Researcher: What is the target?

Modeller: An MBL fold metallo-hydrolase from Actinomycetota. The site is formed mostly by loops and mixes aromatic and charged side chains.

Researcher: The target sequence is: MRLTYFGHSSFLIEAADGTRVILDPYRHGSFDGALRYGPIDEPADVVAASHTHDDHGAADTIPGDPLVLVHPVAETVGAVKITGVQVAHDEAGGKKRGKNTIIVLDDGDVRLVHLGDLGHTLDDATVQAIGRVDVLLVPVGGFFTIDHKEAAQVVDTLDPHIVIPMHYKTDLVDFPIATEEPFLETQAGVERKTVPTLEVSGTNLPAKRSVIVLAHAR

The starting binder, a 94-residue minibinder, is: QTVEELFRQFQEFFQRWFERHRGSGSRTIRSVAELVNRFLDYLSHRGGSSGRERLEQMIQFMEWLLKRYENSDDEADRDLRRELRRLLEVFRSQ

Predicted complex (target, then binder):
Amino acid sequence: MRLTYFGHSSFLIEAADGTRVILDPYRHGSFDGALRYGPIDEPADVVAASHTHDDHGAADTIPGDPLVLVHPVAETVGAVKITGVQVAHDEAGGKKRGKNTIIVLDDGDVRLVHLGDLGHTLDDATVQAIGRVDVLLVPVGGFFTIDHKEAAQVVDTLDPHIVIPMHYKTDLVDFPIATEEPFLETQAGVERKTVPTLEVSGTNLPAKRSVIVLAHAR
Amino acid sequence: QTVEELFRQFQEFFQRWFERHRGSGSRTIRSVAELVNRFLDYLSHRGGSSGRERLEQMIQFMEWLLKRYENSDDEADRDLRRELRRLLEVFRSQ
Repeated sequence: MRLTYFGHSSFLIEAADGTRVILDPYRHGSFDGALRYGPIDEPADVVAASHTHDDHGAADTIPGDPLVLVHPVAETVGAVKITGVQVAHDEAGGKKRGKNTIIVLDDGDVRLVHLGDLGHTLDDATVQAIGRVDVLLVPVGGFFTIDHKEAAQVVDTLDPHIVIPMHYKTDLVDFPIATEEPFLETQAGVERKTVPTLEVSGTNLPAKRSVIVLAHAR
Repeated sequence: QTVEELFRQFQEFFQRWFERHRGSGSRTIRSVAELVNRFLDYLSHRGGSSGRERLEQMIQFMEWLLKRYENSDDEADRDLRRELRRLLEVFRSQ
């Protein structure tokens, strides 16, 4: 499995069989220029979106006529299995406003989990539904998602081999979210990469949890 | 006022602003609508959050919007800033 971090919460996943999956593609220049990562111009076989906001669900911008899965349930493309875990929804102020689907991607070798815009820690039923996690893509920015303290709890609960923080403040994001630094201060085994890519296989998973900060490709 | 009443005022404020400016062609309307929807979705997902936490988050969101659009000269943006300042005075007094 090869991962490429575009920026924000958007990733390209290249499975061993060559299947290309884009997770949560943002729309360049969305929110009146608050989101300024460059356009995602990579082709994909599949786009899987945790929800439909312009920072996660811009599937119409992805070339290659991909299969589009918004709130995926269960789909198989080549050797890649994509399942969704619906997060239990609490009504704040009395009205349902939308849902976040946790995306589980298993390529037969590596099991990757993208938490989307997770807004709270996980209950036992949700943890069981997620299952084994080799690579966790976790939001850490707060305000719109779980903050660094909640993210640390989620990481401990899911116990992944590799953790990749996402949805945090950079110079290309004008949301009132935190940088990755408060989350990294809660973690051991932190490595900052200068490249946006990571190669992962079932045979090269770290024995101790590794927290990897990828550079954004866009 | 209760937090539920303040939350209703928050929602109604943005609904009225959107309706007032719907036909103006302002790009700010689309951006603010998406930000408000995303923030309301976030608030709805926080089980067990206190009324004070929700109040503080609504204040922070409105303060951030005010700062983000402070230099825009569009009529919809000027109206947004004027009305946000009024609503913030009410919320900060709680």

Modeller: All structures and outcomes here are model predictions, untested by experiment.

Researcher: In the first round, is p.Glu34Trp with p.Arg46Asn neutral for binding?

Modeller: Yes, it is predicted neutral, so the starting design remains the incumbent. Trp34, in helix 2, lies against target Phe31 and His53 as glutamate did. Loop residue 46 trades a salt bridge with target Glu150 for a hydrogen bond to Asp147.

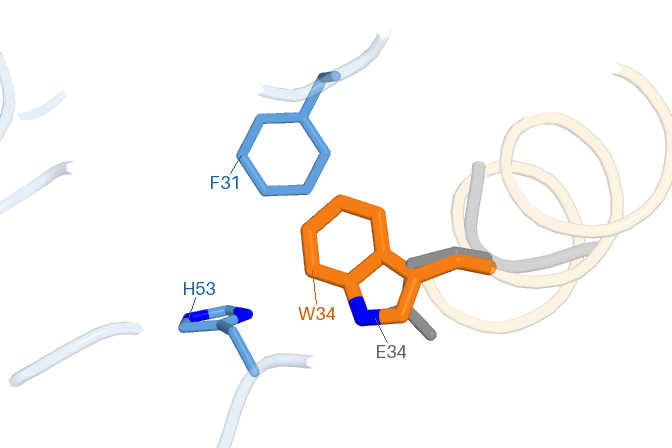
Substitution p.Glu34Trp beside target Phe31 and His53, with the old binder overlaid on the new pose: old side chain gray, new orange, target residues blue. Only one of the repeated predictions is pictured each time, with dashes for its possible hydrogen bonds; the description keeps to bonds found in a majority of the models.

Researcher: Does p.Val36Ala hurt or help?

Modeller: It is predicted to help, and becomes the incumbent. Neither side chain at this helix 2 position steadily contacts the target. Binder Gln57 now reaches target Phe143, but the contacts offer no direct explanation.

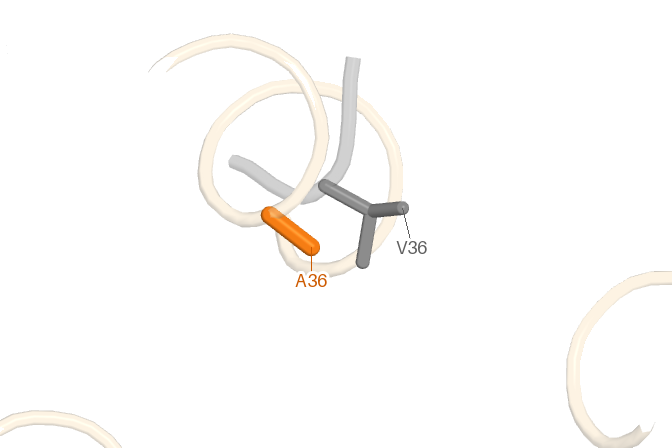
Substitution p.Val36Ala, with no target residue near enough to draw.

Researcher: Does p.Ser44Gly with p.Phe61Thr weaken the interaction?

Modeller: Yes, in the prediction, so both are dropped. Gly44 only grazes target Asp90, where serine had no steady contact. In helix 3, Phe61 rested on target Phe144, while Thr61 meets Phe143. Lost aromatic surface or glycine's poor helix propensity could be responsible.

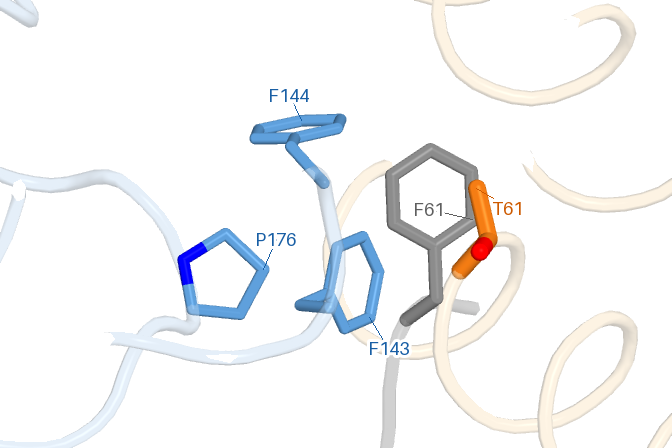
Substitution p.Phe61Thr near target Phe143, Phe144 and Pro176.

Researcher: How would you rate p.Leu40Trp with p.His45Tyr?

Modeller: Most likely harmful, by the prediction, and the incumbent stays. Both sit in helix 2. Trp40 skims target Arg97 as leucine did. Tyr45 keeps histidine's contact with target His120 and adds His89, Arg97 and Gly98, but binder Ser31 loses its hydrogen bond to target Asp32. The extra bulk may disturb how the helix sits.

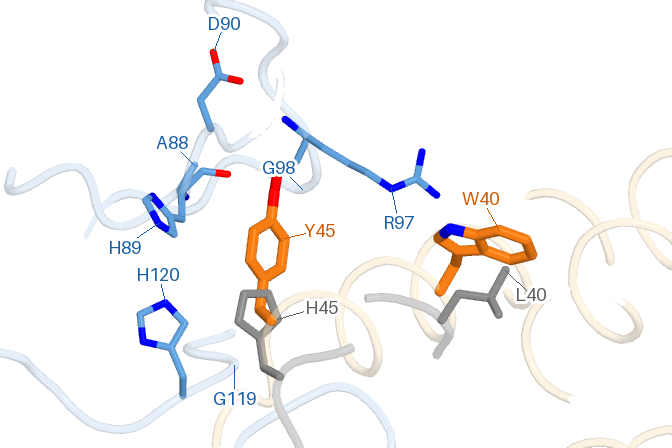
Substitutions p.Leu40Trp and p.His45Tyr near target His89, Arg97, Gly98 and His120.

Researcher: Is p.Asn37Glu with p.Trp64Gln neutral?

Modeller: No, it is predicted to be severely detrimental and is discarded. Asn37 only brushed target Arg97, whereas Trp64, in helix 3, covered target Asp174, Phe175 and Pro176 and hydrogen-bonded to the Asp174 backbone. The variant cannot be placed reliably on the target. I suspect the lost ring, though neither substitution is isolated.

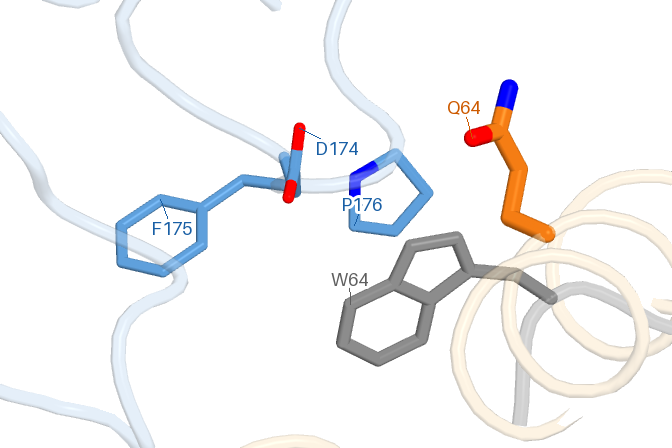
Substitution p.Trp64Gln with target Asp174, Phe175 and Pro176.

Researcher: Does p.Arg38Lys with p.Trp64Phe help or hurt?

Modeller: It helps in the model, giving a new incumbent. Lys38, in helix 2, keeps arginine's salt bridges to target Asp55 and Asp117 and hydrogen bond to His167, and adds packing against Phe31 and Asp55. Phe64 retains only target Pro176, so tryptophan's hydrogen bond seems dispensable. The credit cannot be divided.

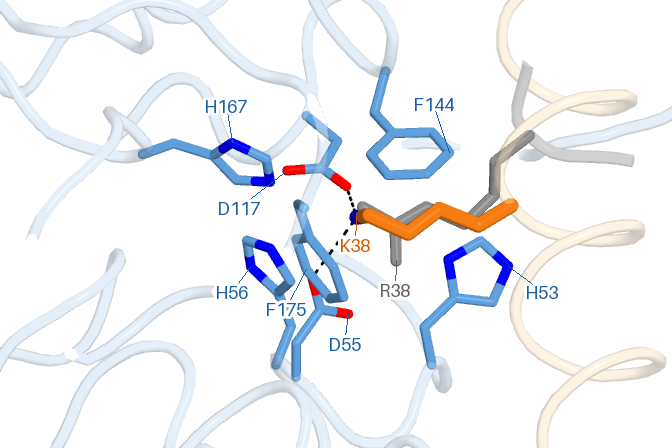
Substitution p.Arg38Lys among target His53, Asp55, Asp117 and His167.

Researcher: Does p.Tyr42Met weaken the interaction?

Modeller: Yes, the predicted interaction weakens, and tyrosine stays. From helix 2, Tyr42 spans target Phe143, Phe144 and Thr145, while methionine reaches only the phenylalanines. A broad, rigid ring probably covers this patch better than a flexible chain.

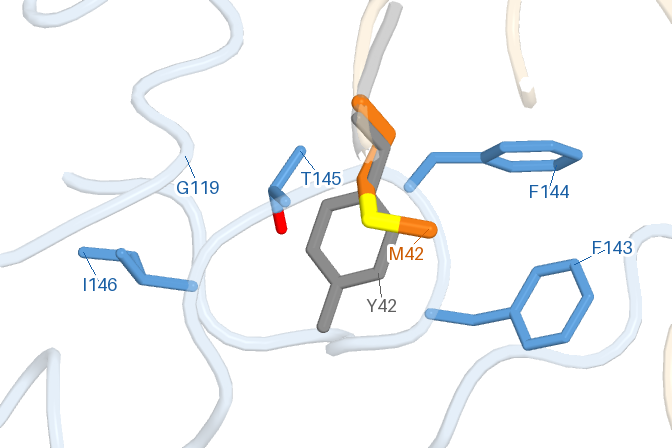
Substitution p.Tyr42Met beside target Phe143, Phe144 and Thr145.

Researcher: What is your rating of p.Asp41Gln with p.Phe64Met?

Modeller: Very harmful, the prediction suggests, so neither is kept. Asp41, in helix 2, hydrogen-bonds to target His53 and forms a salt bridge with Arg97. Uncharged Gln41 hardly reaches His53 and Lys99. Met64 still meets target Pro176, making the lost carboxylate the likelier cause.

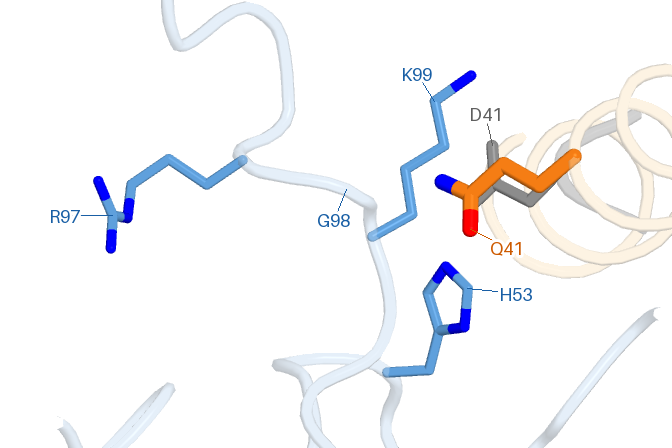
Substitution p.Asp41Gln near target His53, Arg97 and Lys99.

Researcher: Is p.Lys38Met with p.Tyr42Asn neutral?

Modeller: No, it is computed to be detrimental, and the incumbent stands. Met38 gives up the salt bridges to target Asp55 and Asp117 while gaining contact with Phe175. Small, polar Asn42 keeps only target Phe144, losing Phe143 and Thr145. Either loss could matter.

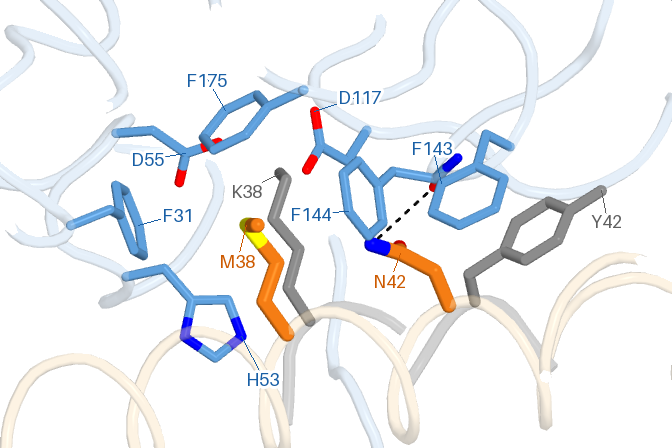
Substitutions p.Lys38Met and p.Tyr42Asn near target Asp55, Asp117, Phe143 and Phe144.

Researcher: Does p.Asn37Leu with p.Phe39Pro hurt or help?

Modeller: It is predicted to hurt badly and is rejected. Leu37 loses asparagine's faint contacts with target His53 and Arg97. Pro39 still meets target Phe143 and Phe144, as phenylalanine did, but the binder shifts. Proline lacks a backbone NH and plausibly distorts helix 2.

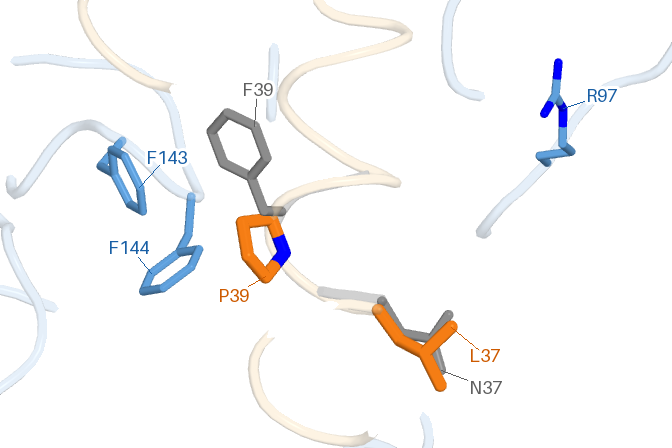
Substitutions p.Asn37Leu and p.Phe39Pro with target Arg97, Phe143 and Phe144.

Researcher: Does p.His45Thr weaken the interaction?

Modeller: No, predicted binding is essentially unaffected, so the incumbent remains. Threonine keeps target His89 and Gly119, loses Gly98 and His120, and hydrogen-bonds to the backbone of Gly119 instead of Gly98. A ring appears unnecessary here.

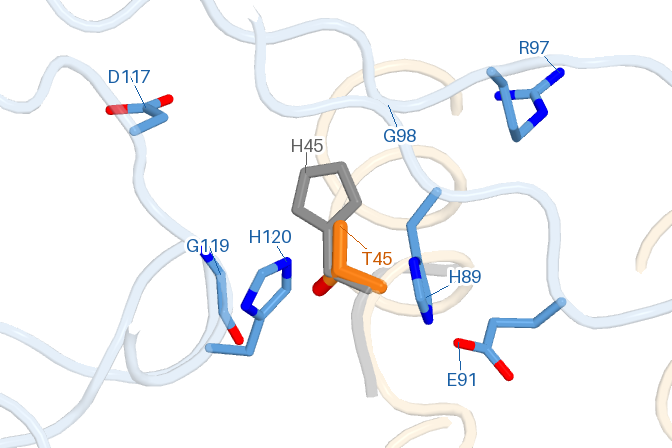
Substitution p.His45Thr near target His89, Gly98, Gly119 and His120.

Researcher: How do you rate p.Lys38Met alone?

Modeller: Most likely neutral, by the model, and lysine stays. Methionine loses both salt bridges and the hydrogen bond to target His167, but keeps lysine's packing and adds Phe175. Burying charge is costly, so nonpolar contact may serve equally well. This points to p.Tyr42Asn as the problem in the earlier pair.

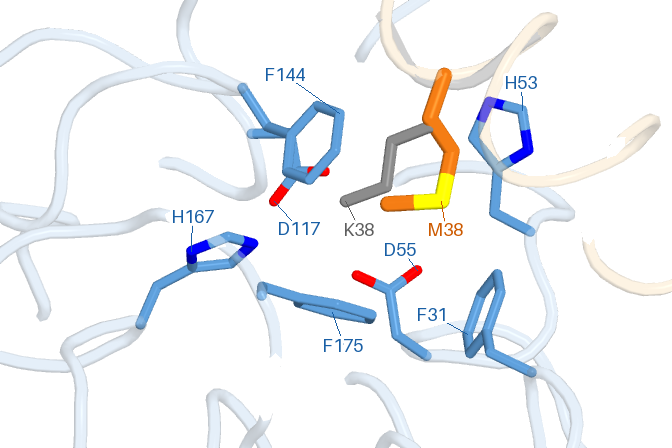
Substitution p.Lys38Met among target Phe31, Asp55, Asp117 and Phe175.

Researcher: Is p.Asp41Trp neutral?

Modeller: No, it is predicted to be strongly detrimental, so aspartate stays. Tryptophan lies against target Gly98 and Asn100 and hydrogen-bonds to the Gly98 backbone, but loses the His53 and Arg97 links. As with glutamine, a larger, uncharged side chain seems a poor replacement.

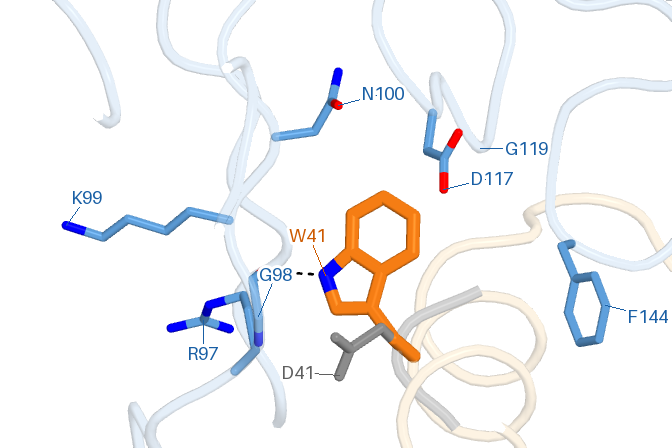
Substitution p.Asp41Trp near target Arg97, Gly98 and Asn100.

Researcher: Does p.Phe39Leu help or hurt?

Modeller: It helps predicted binding and becomes the incumbent. Leucine keeps the contacts with target Phe143 and Phe144, while binder Gln57 gains packing and a hydrogen bond to the Phe143 backbone. A smaller hydrophobe that, unlike proline, suits a helix may let helix 3 settle closer.

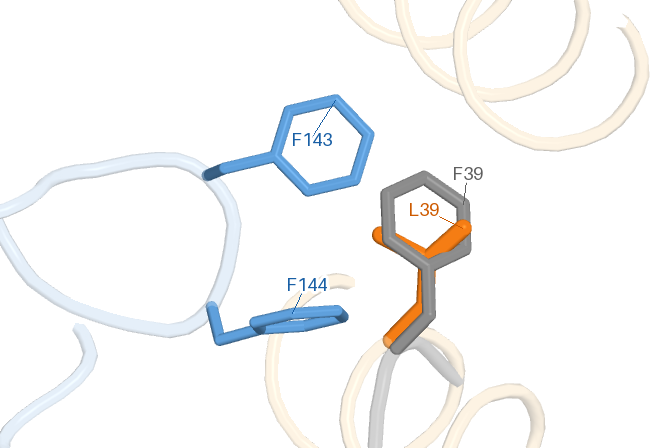
Substitution p.Phe39Leu beside target Phe143 and Phe144.

Researcher: Does p.Leu40Val with p.His45Val weaken the interaction?

Modeller: No, the modelled interaction tightens, and both are kept. Val40 meets target Arg97 as leucine did. Val45 keeps target His120 but exchanges His89 and Gly98, including the backbone hydrogen bond, for Ala88 and Gly119. Compact side chains may fit these loops better, though neither substitution is isolated.

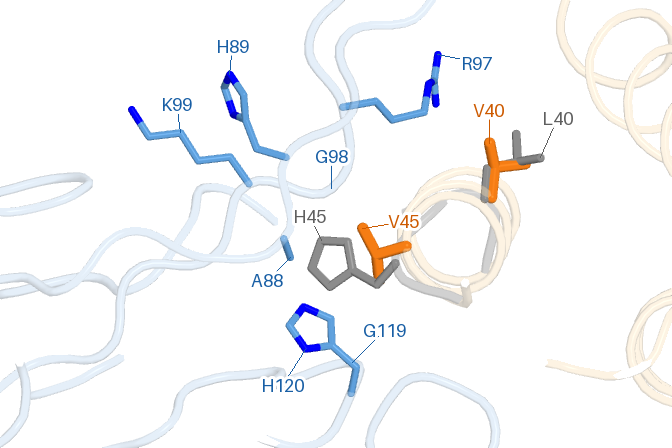
Substitutions p.Leu40Val and p.His45Val near target Ala88, Arg97, Gly119 and His120.

Researcher: Which design is best overall?

Modeller: That last incumbent, carrying p.Val36Ala, p.Arg38Lys, p.Phe39Leu, p.Leu40Val, p.His45Val and p.Trp64Phe. It is predicted to bind far better than the start, with a confidently modelled interface.

Its sequence is: QTVEELFRQFQEFFQRWFERHRGSGSRTIRSVAELANKLVDYLSVRGGSSGRERLEQMIQFMEFLLKRYENSDDEADRDLRRELRRLLEVFRSQ

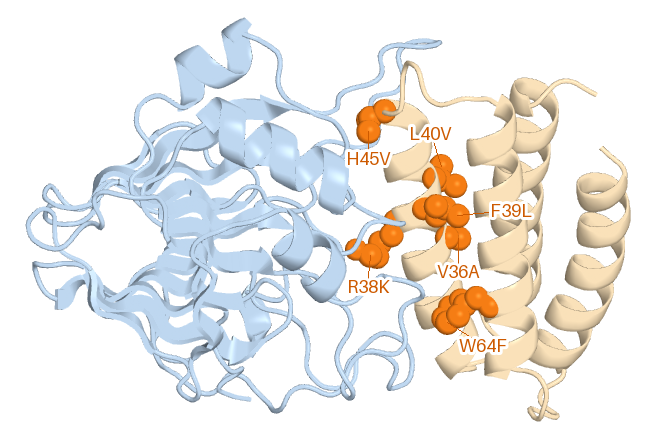
The final complex, target pale blue and binder pale orange, with side chains that differ from the start as orange spheres.

Researcher: What does this target want from a binder?

Modeller: The predictions favor an intact helix 2 carrying most of the interface, with Asp41 against target His53 and Arg97, and Tyr42 and Leu39 covering target Phe143 and Phe144. Position 38 accepts lysine or methionine, so reach seems to matter more than charge. Alanine is favored at 36 and, on paired evidence, valine at 40 and 45. Helix 3 appears to want aromatics at 61 and 64, near target Phe143 and Pro176, again judging from pairs. Avoid losing the carboxylate at 41 or the ring at 42, and probably proline at 39 and added bulk at 40 and 45 together.